The site on this DUF4251 domain-containing protein from Pedobacter posed a problem of mixed chemistry. Its strands and loops displayed aliphatic and aromatic side chains among lysines and other polar groups, so a binder had to cover greasy patches while leaving nearby charges either paired or in water.

The target sequence was: MRNYALFCALALFLSCSLKSNEKAETQTYFSVSNYFKNEVARLSKNNPSIIKTVLVNGKAEEKKLQIKNWQQELSSFIEADINKASWKGSFQMIKSDTSEIYTSQSDKIPVKKLIIIKAGDSVKSVKIFLANENNLYTSNDSLVYNSDEFYEIKKTQKIKLMDSKRYVIHGKFH

The starting design, a helical minibinder of 64 residues, was: MKHFEKRLKEVKKLPKAERIKGAKEAIEELRELWAKFQISDDGASQEDFDFVNDMILRFAELLN

A model of the two together, with the target as the first chain:
């Protein structure tokens, strides 16, 4: 019996293997960018009214509004993704049933810590800590997203010859 | 918003002490504008935020 089914099975197996290897090679860590792109799509469709607070050095302004552009609003979260080719292998990962914690060991990587809290298959909280330094300024940032509760962006920026400035954006969902 | 570009050119020509003072004042005004953009009813564009951030950095370069 000429085994025509054996040849077809081998071809299908090779195709599946190549696809699996490529996907595994490109997504080593939790995908912050994919999670927040999905949240942007959901929030853009739902168009919720939120209470947004902006605080600059202790002076707060607060407003109930609908966000016109969620991709812009959450862009700092999307851009903090750690699955960059040049950062491969640079994060220590501690993973449990309820959390994933990534810690950078490199001074050259601005994302210093990423914390994901889960309930079953759902992401409940994402916390990202960043530090940036160049010739003009230093900044230390925290990004916190608690699903359906709030998002928060804190930045402490030091420009030379100026006092440090603290910014807080807090968006409360209903 | 366009007045910040003109102001940058004017401040850049000042003697050092006045240049530093002018740059600090512009940076504080740009920070206030950034805060107003965050709560704007019409929503500020990405281009508006990019302009404010770029101008802050350009004034900060004058503080050397």
């Amino acid at each position: 019996m000429r085994n025509y089914a054996l040849f077809c099975a081998l071809a299908l197996f090779l195709s599946c293997s190549l696809k699996s290897n490529e996907k595994a090679e490109t997504q080593t860590y939790f995908s912050v960018s994919n999670y927040f792109k999905n949240e942007v799509a959901r929030l853009s469709k739902n168009n919720p009214s939120i209470i947004k607070t902006v605080l600059v050095n202790g002076k707060a302004e607060e407003k109930k509004l609908q966000i016109k552009n969620w991709q812009q609003e959450l862009s700092s979260f999307i851009e903090a993704d750690i699955n960059k080719a040049s950062w491969k292998g640079s994060f220590q990962m501690i993973k449990s049933d309820t959390s994933e914690i990534y810690t950078s060991q490199s001074d050259k990587i601005p994302v210093k810590k990423l914390i994901i809290i889960k309930a079953g298959d759902s992401v409940k909280s994402v916390k990202i800590f960043l530090a940036n330094e160049n010739n003009l300024y230093t900044s230390n940032d925290s990004l916190v997203y608690n699903s359906d509760e709030f998002y928060e962006i804190k930045k402490t920026q030091k420009i030379k010859l100026m006092d440090s400035k603290r910014y807080v954006i807090h968006g409360k969902f209903h | 918003m366009k007045h910040f570009e003109k102001r940058l050119k004017e401040v850049k020509k000042l003697p050092k002490a006045e240049r530093i003072k002018g740059a600090k004042e512009a940076i504080e005004e740009l920070r206030e504008l950034w805060a107003k953009f965050q709560i704007s009813d019409d929503g500020a564009s990405q281009e508006d935020f990019d302009f404010v951030n770029d101008m802050i950095l350009r004034f900060a370069e004058l503080l050397n």

Every structure and binding effect described here was predicted by computation, not measured.

## Round 1: Positions 44 and 57

The starting design, as the current lead, received Ala44→Leu and Leu57→Tyr. Ala44, in a loop, hydrogen-bonded through its backbone to target Gln72, while Leu57 on helix 3 lay against target Leu136 and Tyr137. Computed binding went down. The backbone bond survived, but Tyr57 lost touch with Tyr137, suggesting that the ring fitted that patch less well.

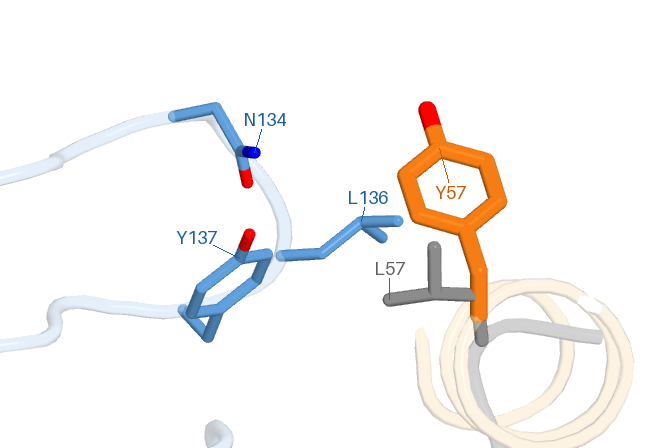
Leu57→Tyr beside target Leu136 and Tyr137, with the old side chain gray, the new one orange and target residues blue. In every panel, a dashed line is a polar contact in that particular model; the discussion ignores those that don't recur across predictions.

## Round 2: Positions 35 and 46

Ala35→Lys replaced a helix 2 residue that grazed target Val54 and Val56, and Gln46→His a helix 3 residue that rested on target Gln72. The calculation disfavored the pair. Lys35 gained a salt bridge to target Glu61 and a hydrogen bond to the backbone of target Lys59, while His46 kept only the backbone bond to Gln72. The new polar contacts may not have repaid the cost of shedding water.

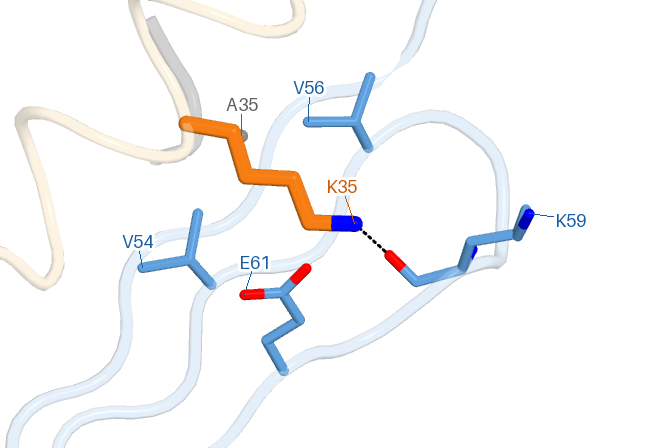
Ala35→Lys with target Val54, Val56, Lys59 and Glu61.

## Round 3: Positions 39 and 61

Ile39→Phe came with Glu61→Asp. Ile39 on helix 2 sat against the target's Val54 and Glu61, and the binder's own Glu61, on helix 3, against target Leu136. This variant was predicted to bind worse. Phe39 also reached target Lys52 and Lys63, but binder Asp41 lost its salt bridge to Lys63, and Asp61 scarcely met Leu136. The bulkier ring may have disturbed the neighboring charge pair.

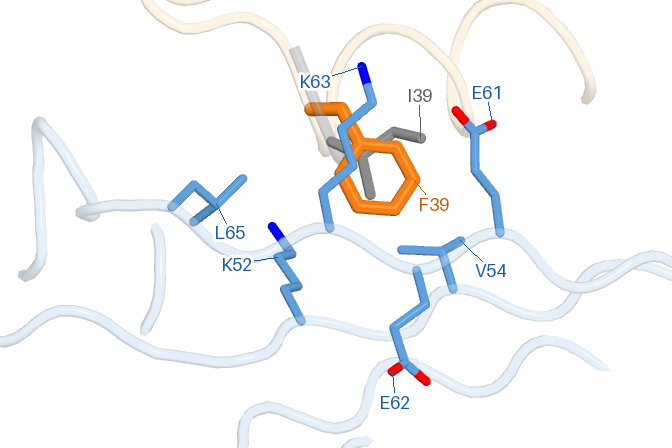
Ile39→Phe among target Lys52, Val54, Glu61 and Lys63.

## Round 4: Positions 35 and 38

Ala35→Lys returned alongside Gln38→Leu. Whereas Ala35 made only glancing contact, Gln38 on helix 2 hydrogen-bonded to target Lys52 through both backbone and side chain, and covered target Val54 and Ile169. The result was inferior by the score. Lys35 again paired with target Glu61, but leucine could not supply the side-chain bond. Binder Ile20, Arg31 and Trp34 also lost contacts, so the cost may have been spread along the helix.

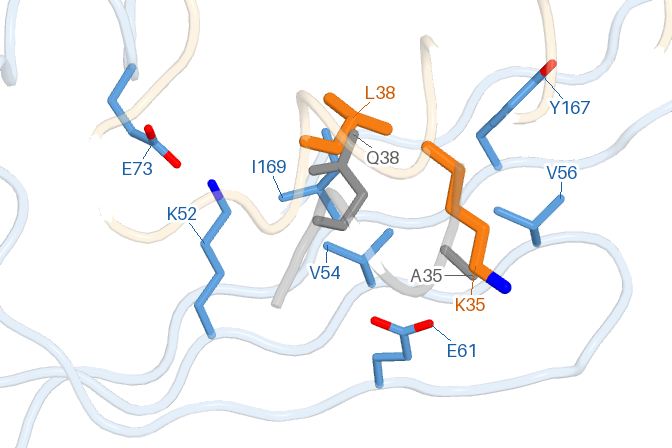
Gln38→Leu and Ala35→Lys with target Lys52, Val54, Glu61 and Ile169.

## Round 5: Positions 38 and 60

Gln38→Arg altered the same partner of target Lys52, and Ala60→Trp enlarged a helix 3 residue that just reached target Leu136 and Ile159. Together they were predicted to diminish binding. Trp60 spread over those residues and target Lys160, and the binder shifted. Arg38 paired with target Glu73 but stood close to Lys52. Either charge repulsion or the displacement could have outweighed the gains.

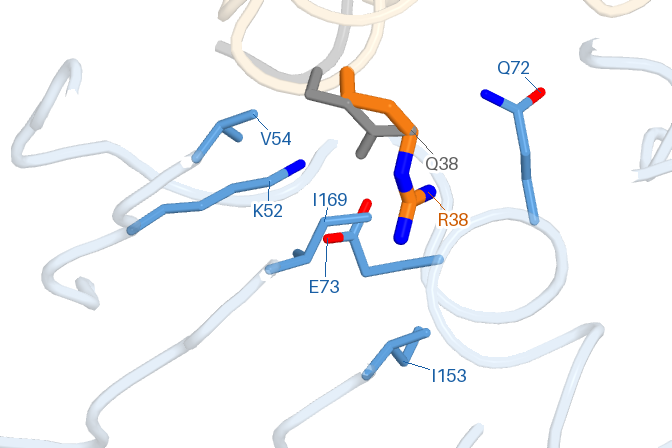
Gln38→Arg near target Lys52, Glu73 and Ile169.

## Round 6: Positions 20 and 38

Ile20→Val shortened a helix 2 residue that leaned on target Leu161, while Gln38→Arg again replaced the amide bonded to target Lys52. Computed binding fell. Val20 had no stable contact, and Arg38 kept the backbone bond and target Ile169 but gave up the side-chain bond and target Val54. Both changes removed contacts, so both plausibly contributed.

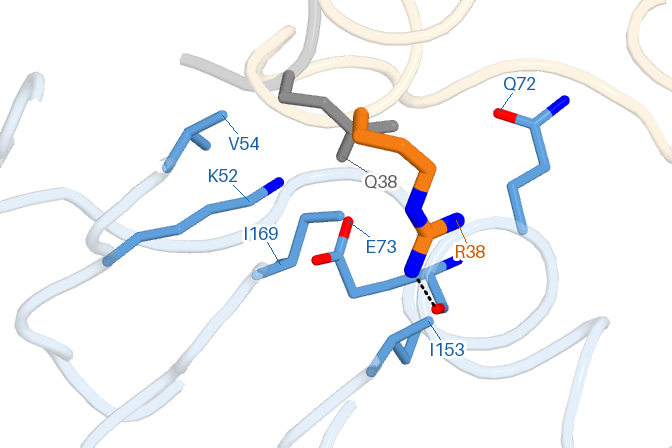
Gln38→Arg with target Lys52, Val54 and Ile169.

## Round 7: Positions 41 and 49

The changes were Asp41→Ile and Phe49→Ala. From the loop, Asp41 formed a salt bridge with target Lys63, and from helix 3, Phe49 lay on target Gln72. The design was predicted to bind far worse. Ile41 merely brushed Lys63 and its neighbors, and Ala49 held no lasting contact. Losing a charge pair and an aromatic surface together probably explained the drop, though their shares could not be separated.

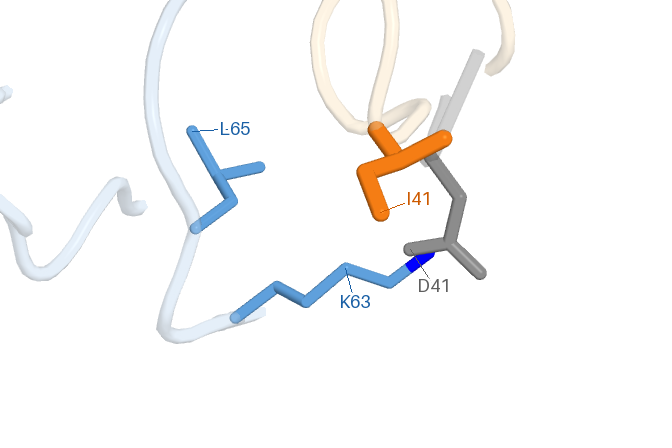
Asp41→Ile beside target Lys63 and Leu65.

## Round 8: Positions 24 and 60

Lys24→Leu was combined with Ala60→Val. Lys24 on helix 2 ran along target Leu161 and Met162 and hydrogen-bonded to the Leu161 backbone, while Ala60 skimmed target Leu136 and Ile159. The calculation disfavored this combination, leaving the starting design as the current lead. Val60 engaged both its neighbors, but Leu24 retained only Met162. Contacts lost at binder Ala44, Leu57 and Glu61 may have added to the cost.

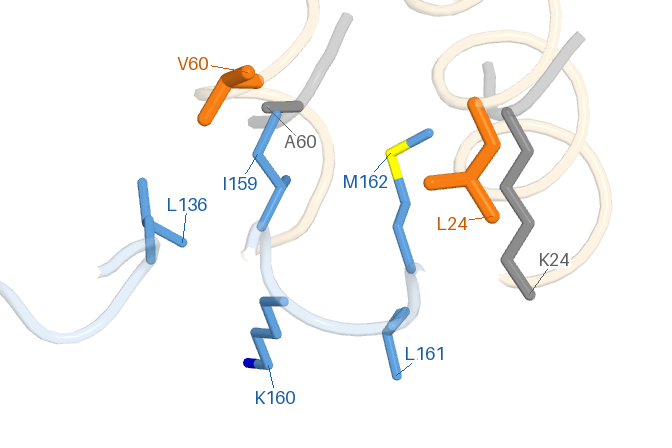
Lys24→Leu and Ala60→Val with target Leu136, Ile159, Leu161 and Met162.

## Round 9: Positions 8 and 45

Leu8→Tyr affected a helix 1 residue outside the interface, and Ser45→Thr a loop residue at the fringe of target Gln72. Computed binding was essentially unchanged, and neither change was kept. The contacts stayed as they were, as one might expect for peripheral positions.

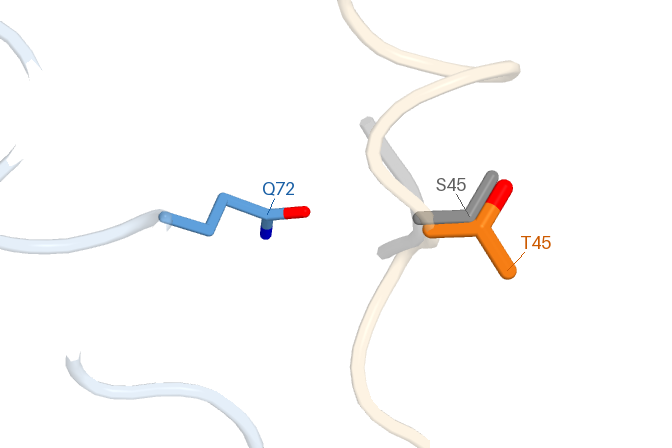
Ser45→Thr next to target Gln72.

## Round 10: Positions 31 and 60

Arg31→Gln came with Ala60→Ile. Arg31 on helix 2 hydrogen-bonded to target Gln157 and Tyr167, with its charge near target Lys165, and Ala60 hardly reached target Leu136 and Ile159. Computed binding went up, and this design became the current lead.

In a shifted pose, Gln31 hydrogen-bonded to Lys165 and Tyr167, and Ile60 settled against Leu136 and Ile159. Binder Ile39 picked up target Lys52 and Lys63, although binder Leu57 left target Tyr137 and binder Leu63 left target Met162. Exchanging a repulsion for a hydrogen bond and covering a hydrophobic patch were both likely benefits, but neither was tested alone.

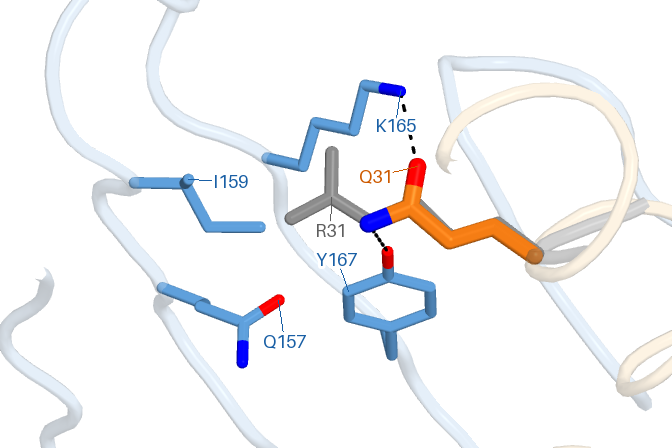
Arg31→Gln with target Gln157, Lys165 and Tyr167, the old binder laid onto the new pose.

## Round 11: Positions 45 and 53

With Gln31 and Ile60 in place, Ser45→Gln and Asn53→Phe were tried. Ser45 lightly touched target Gln72, as Asn53 on helix 3 did target Leu12. The variant was inferior by the score. Gln45 remained marginal, Phe53 found no stable partner, and the binder moved, parting its Ile39 from target Lys52. The added bulk apparently bought no useful contact.

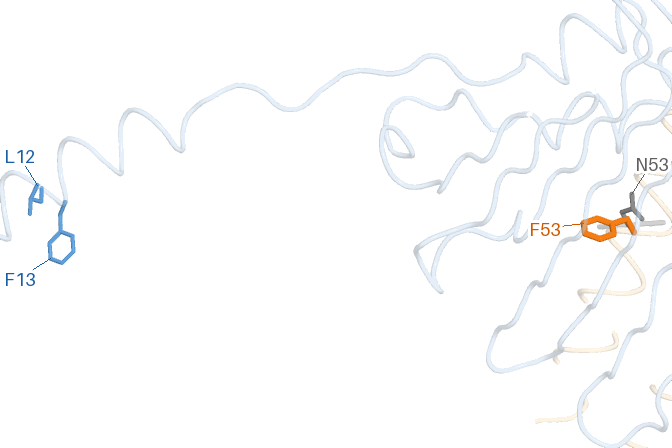
Asn53→Phe with target Leu12 and Phe13.

## Round 12: Positions 24 and 61

Lys24→Met was paired with Glu61→Leu. Lys24 still held target Leu161 and Met162, while binder Glu61 now only grazed target Leu136. The calculation showed no clear preference, so the current lead stood. Met24 contacted only Met162 and Leu61 stayed peripheral, which suggested that the lysine's hydrogen bond was dispensable in this design.

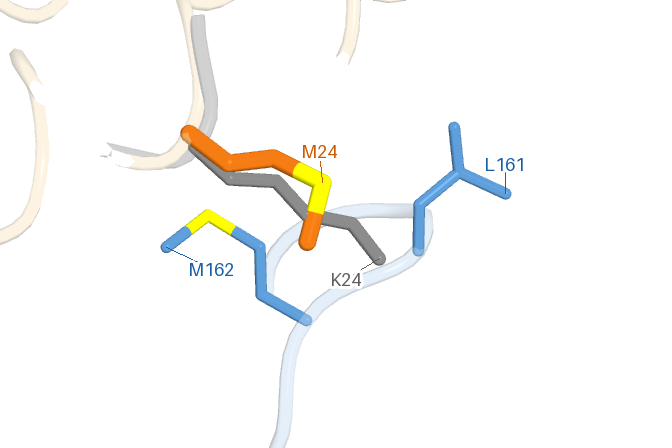
Lys24→Met beside target Leu161 and Met162.

## Round 13: Positions 46 and 49

Gln46→Val and Phe49→Met both altered partners of target Gln72, which Gln46 met through its backbone and Phe49 through its ring. Predicted binding stayed about level, and the changes were dropped. Both new residues made only faint contact, so close engagement of Gln72 from these positions seemed unnecessary here.

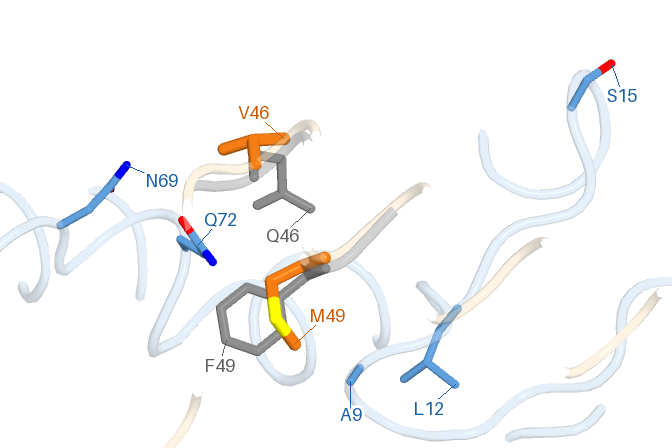
Gln46→Val and Phe49→Met with target Asn69 and Gln72.

## Round 14: Positions 24 and 28

Lys24→Ile and Glu28→Lys lay a turn apart on helix 2. Both old residues rested on target Met162, and Lys24 also bonded to target Leu161. Glu28 no longer had the salt bridge to target Lys165 seen in the starting design. The pair was predicted to boost binding and was carried into the current lead.

Ile24 and Lys28 each lay against Met162, with no new partner to explain the gain. A branched hydrophobic residue might have suited the methionine, but leucine and methionine at position 24 had brought no gain in other pairings, so greasiness alone was a poor explanation.

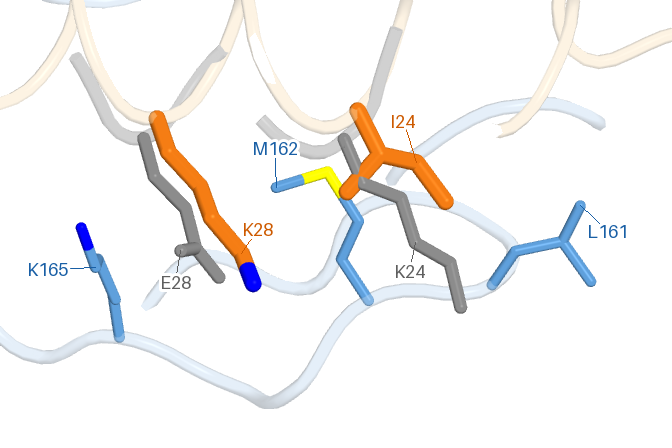
Lys24→Ile and Glu28→Lys with target Leu161, Met162 and Lys165.

## Round 15: Positions 41 and 63

Asp41→Ala replaced the salt-bridge partner of target Lys63, and Leu63→His a helix 3 residue that skirted target Ile159, Lys160 and Leu161. Computed binding went down sharply. His63 gained a hydrogen bond to the Lys160 backbone, but Ala41 kept only a trace of contact. Both rounds that removed Asp41 had produced large drops, which pointed to the salt bridge without isolating it.

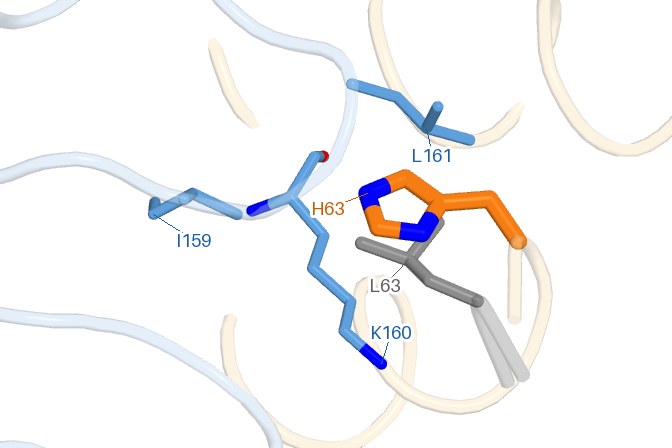
Leu63→His beside target Ile159, Lys160 and Leu161.

## Round 16: Positions 45 and 49

Ser45→Arg and Phe49→Leu again concerned target Gln72, which the serine brushed and the phenylalanine covered. The design was predicted to bind worse. Arg45 stayed marginal, Leu49 lost contact, and the pose shifted. Since methionine had been tolerated at position 49, loss of the ring was probably not the whole explanation.

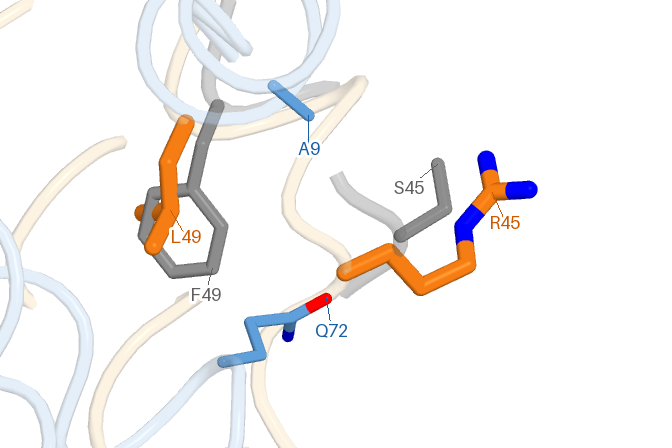
Phe49→Leu and Ser45→Arg with target Ala9 and Gln72.

## Round 17: Positions 60 and 61

Ile60→Lys and Glu61→Asp altered neighbors on helix 3. Ile60 sat on target Leu136 and Ile159, and binder Glu61 at the edge of Leu136. The calculation strongly disfavored the variant. It could not place the binder reliably, so no new contacts could be read. A charge facing that hydrophobic patch was a plausible cause.

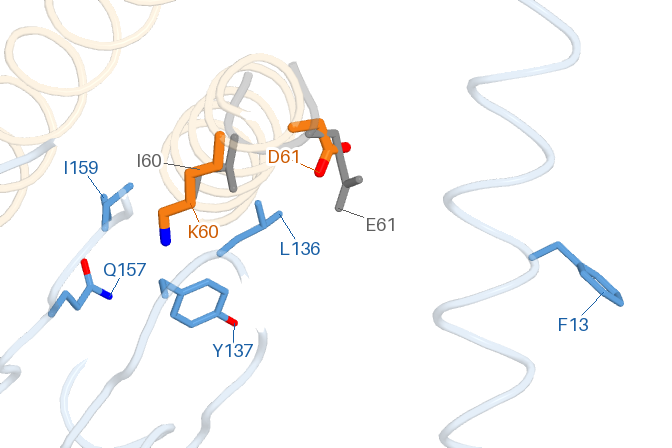
Ile60→Lys and Glu61→Asp with target Leu136, Tyr137 and Ile159.

## Round 18: Positions 50 and 61

Asp50→Glu lengthened a helix 3 residue with no regular target partner, and Glu61→Asp again shortened the one bordering target Leu136. Computed binding hardly moved, and the current lead was retained. Glu50 reached target Leu6, and binder Phe49 and Asn53 met target Leu10 and Phe13, to no evident benefit. Asp61 still grazed Leu136, and its tolerance here implicated Lys60 in the previous round's drop.

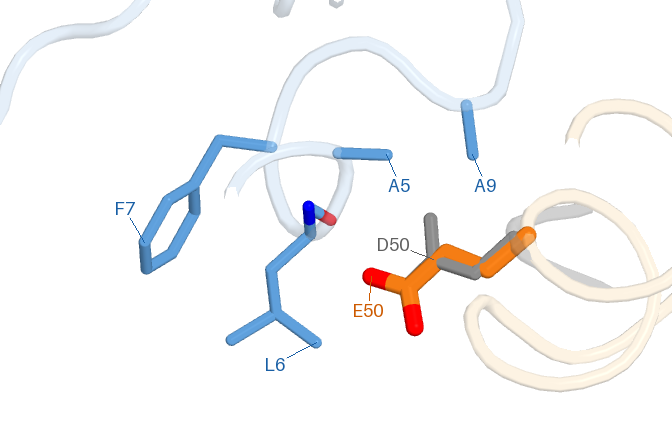
Asp50→Glu near target Ala5, Leu6, Phe7 and Ala9.

## The resulting design

The best design came from round 14. It carried Lys24→Ile, Glu28→Lys, Arg31→Gln and Ala60→Ile, had a confidently modelled interface, and was predicted to bind far better than the start.

Its sequence was: MKHFEKRLKEVKKLPKAERIKGAIEAIKELQELWAKFQISDDGASQEDFDFVNDMILRFIELLN

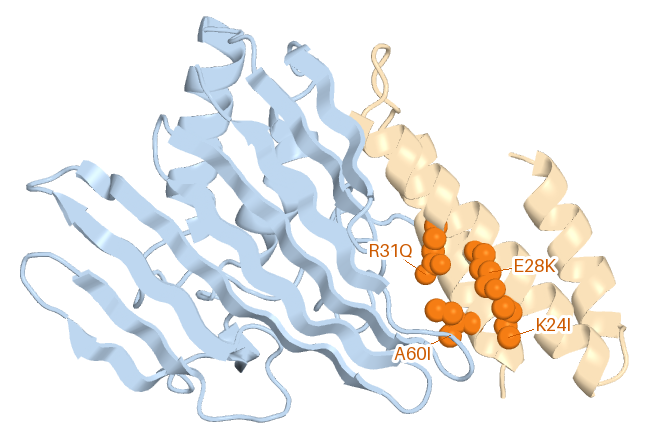
The whole final complex, with the target pale blue, the binder pale orange and side chains that differ from the start as orange spheres.

## What the predictions favored

Helix 2 carried most of the modelled interface. Its Ile20, Ile24, Ile27 and Lys28 laid aliphatic surface over target Leu161 and Met162, the ring of Trp34 covered target Leu12, Tyr167 and Ile169, and Ile39 sat on target Val54 and the surrounding charged side chains. At binder positions 31 and 38, next to target Lys165 and Lys52, the predictions favored designs with neutral glutamine.

Beyond that helix, they favored an aspartate at binder position 41 to pair with target Lys63, and an isoleucine at 60 against target Leu136 and Ile159. The binder's contacts with target Gln72, from positions 44, 46 and 49, appeared partly replaceable.

Because every change came with a partner, these preferences remained inferences. The clearest things to avoid were removing the binder's acid at 41 and placing a lysine at 60, followed by arginine beside the target's lysines and large rings at binder positions 39, 53, 57 or 60. Added contacts alone often failed to raise computed binding, especially when existing ones were lost in exchange.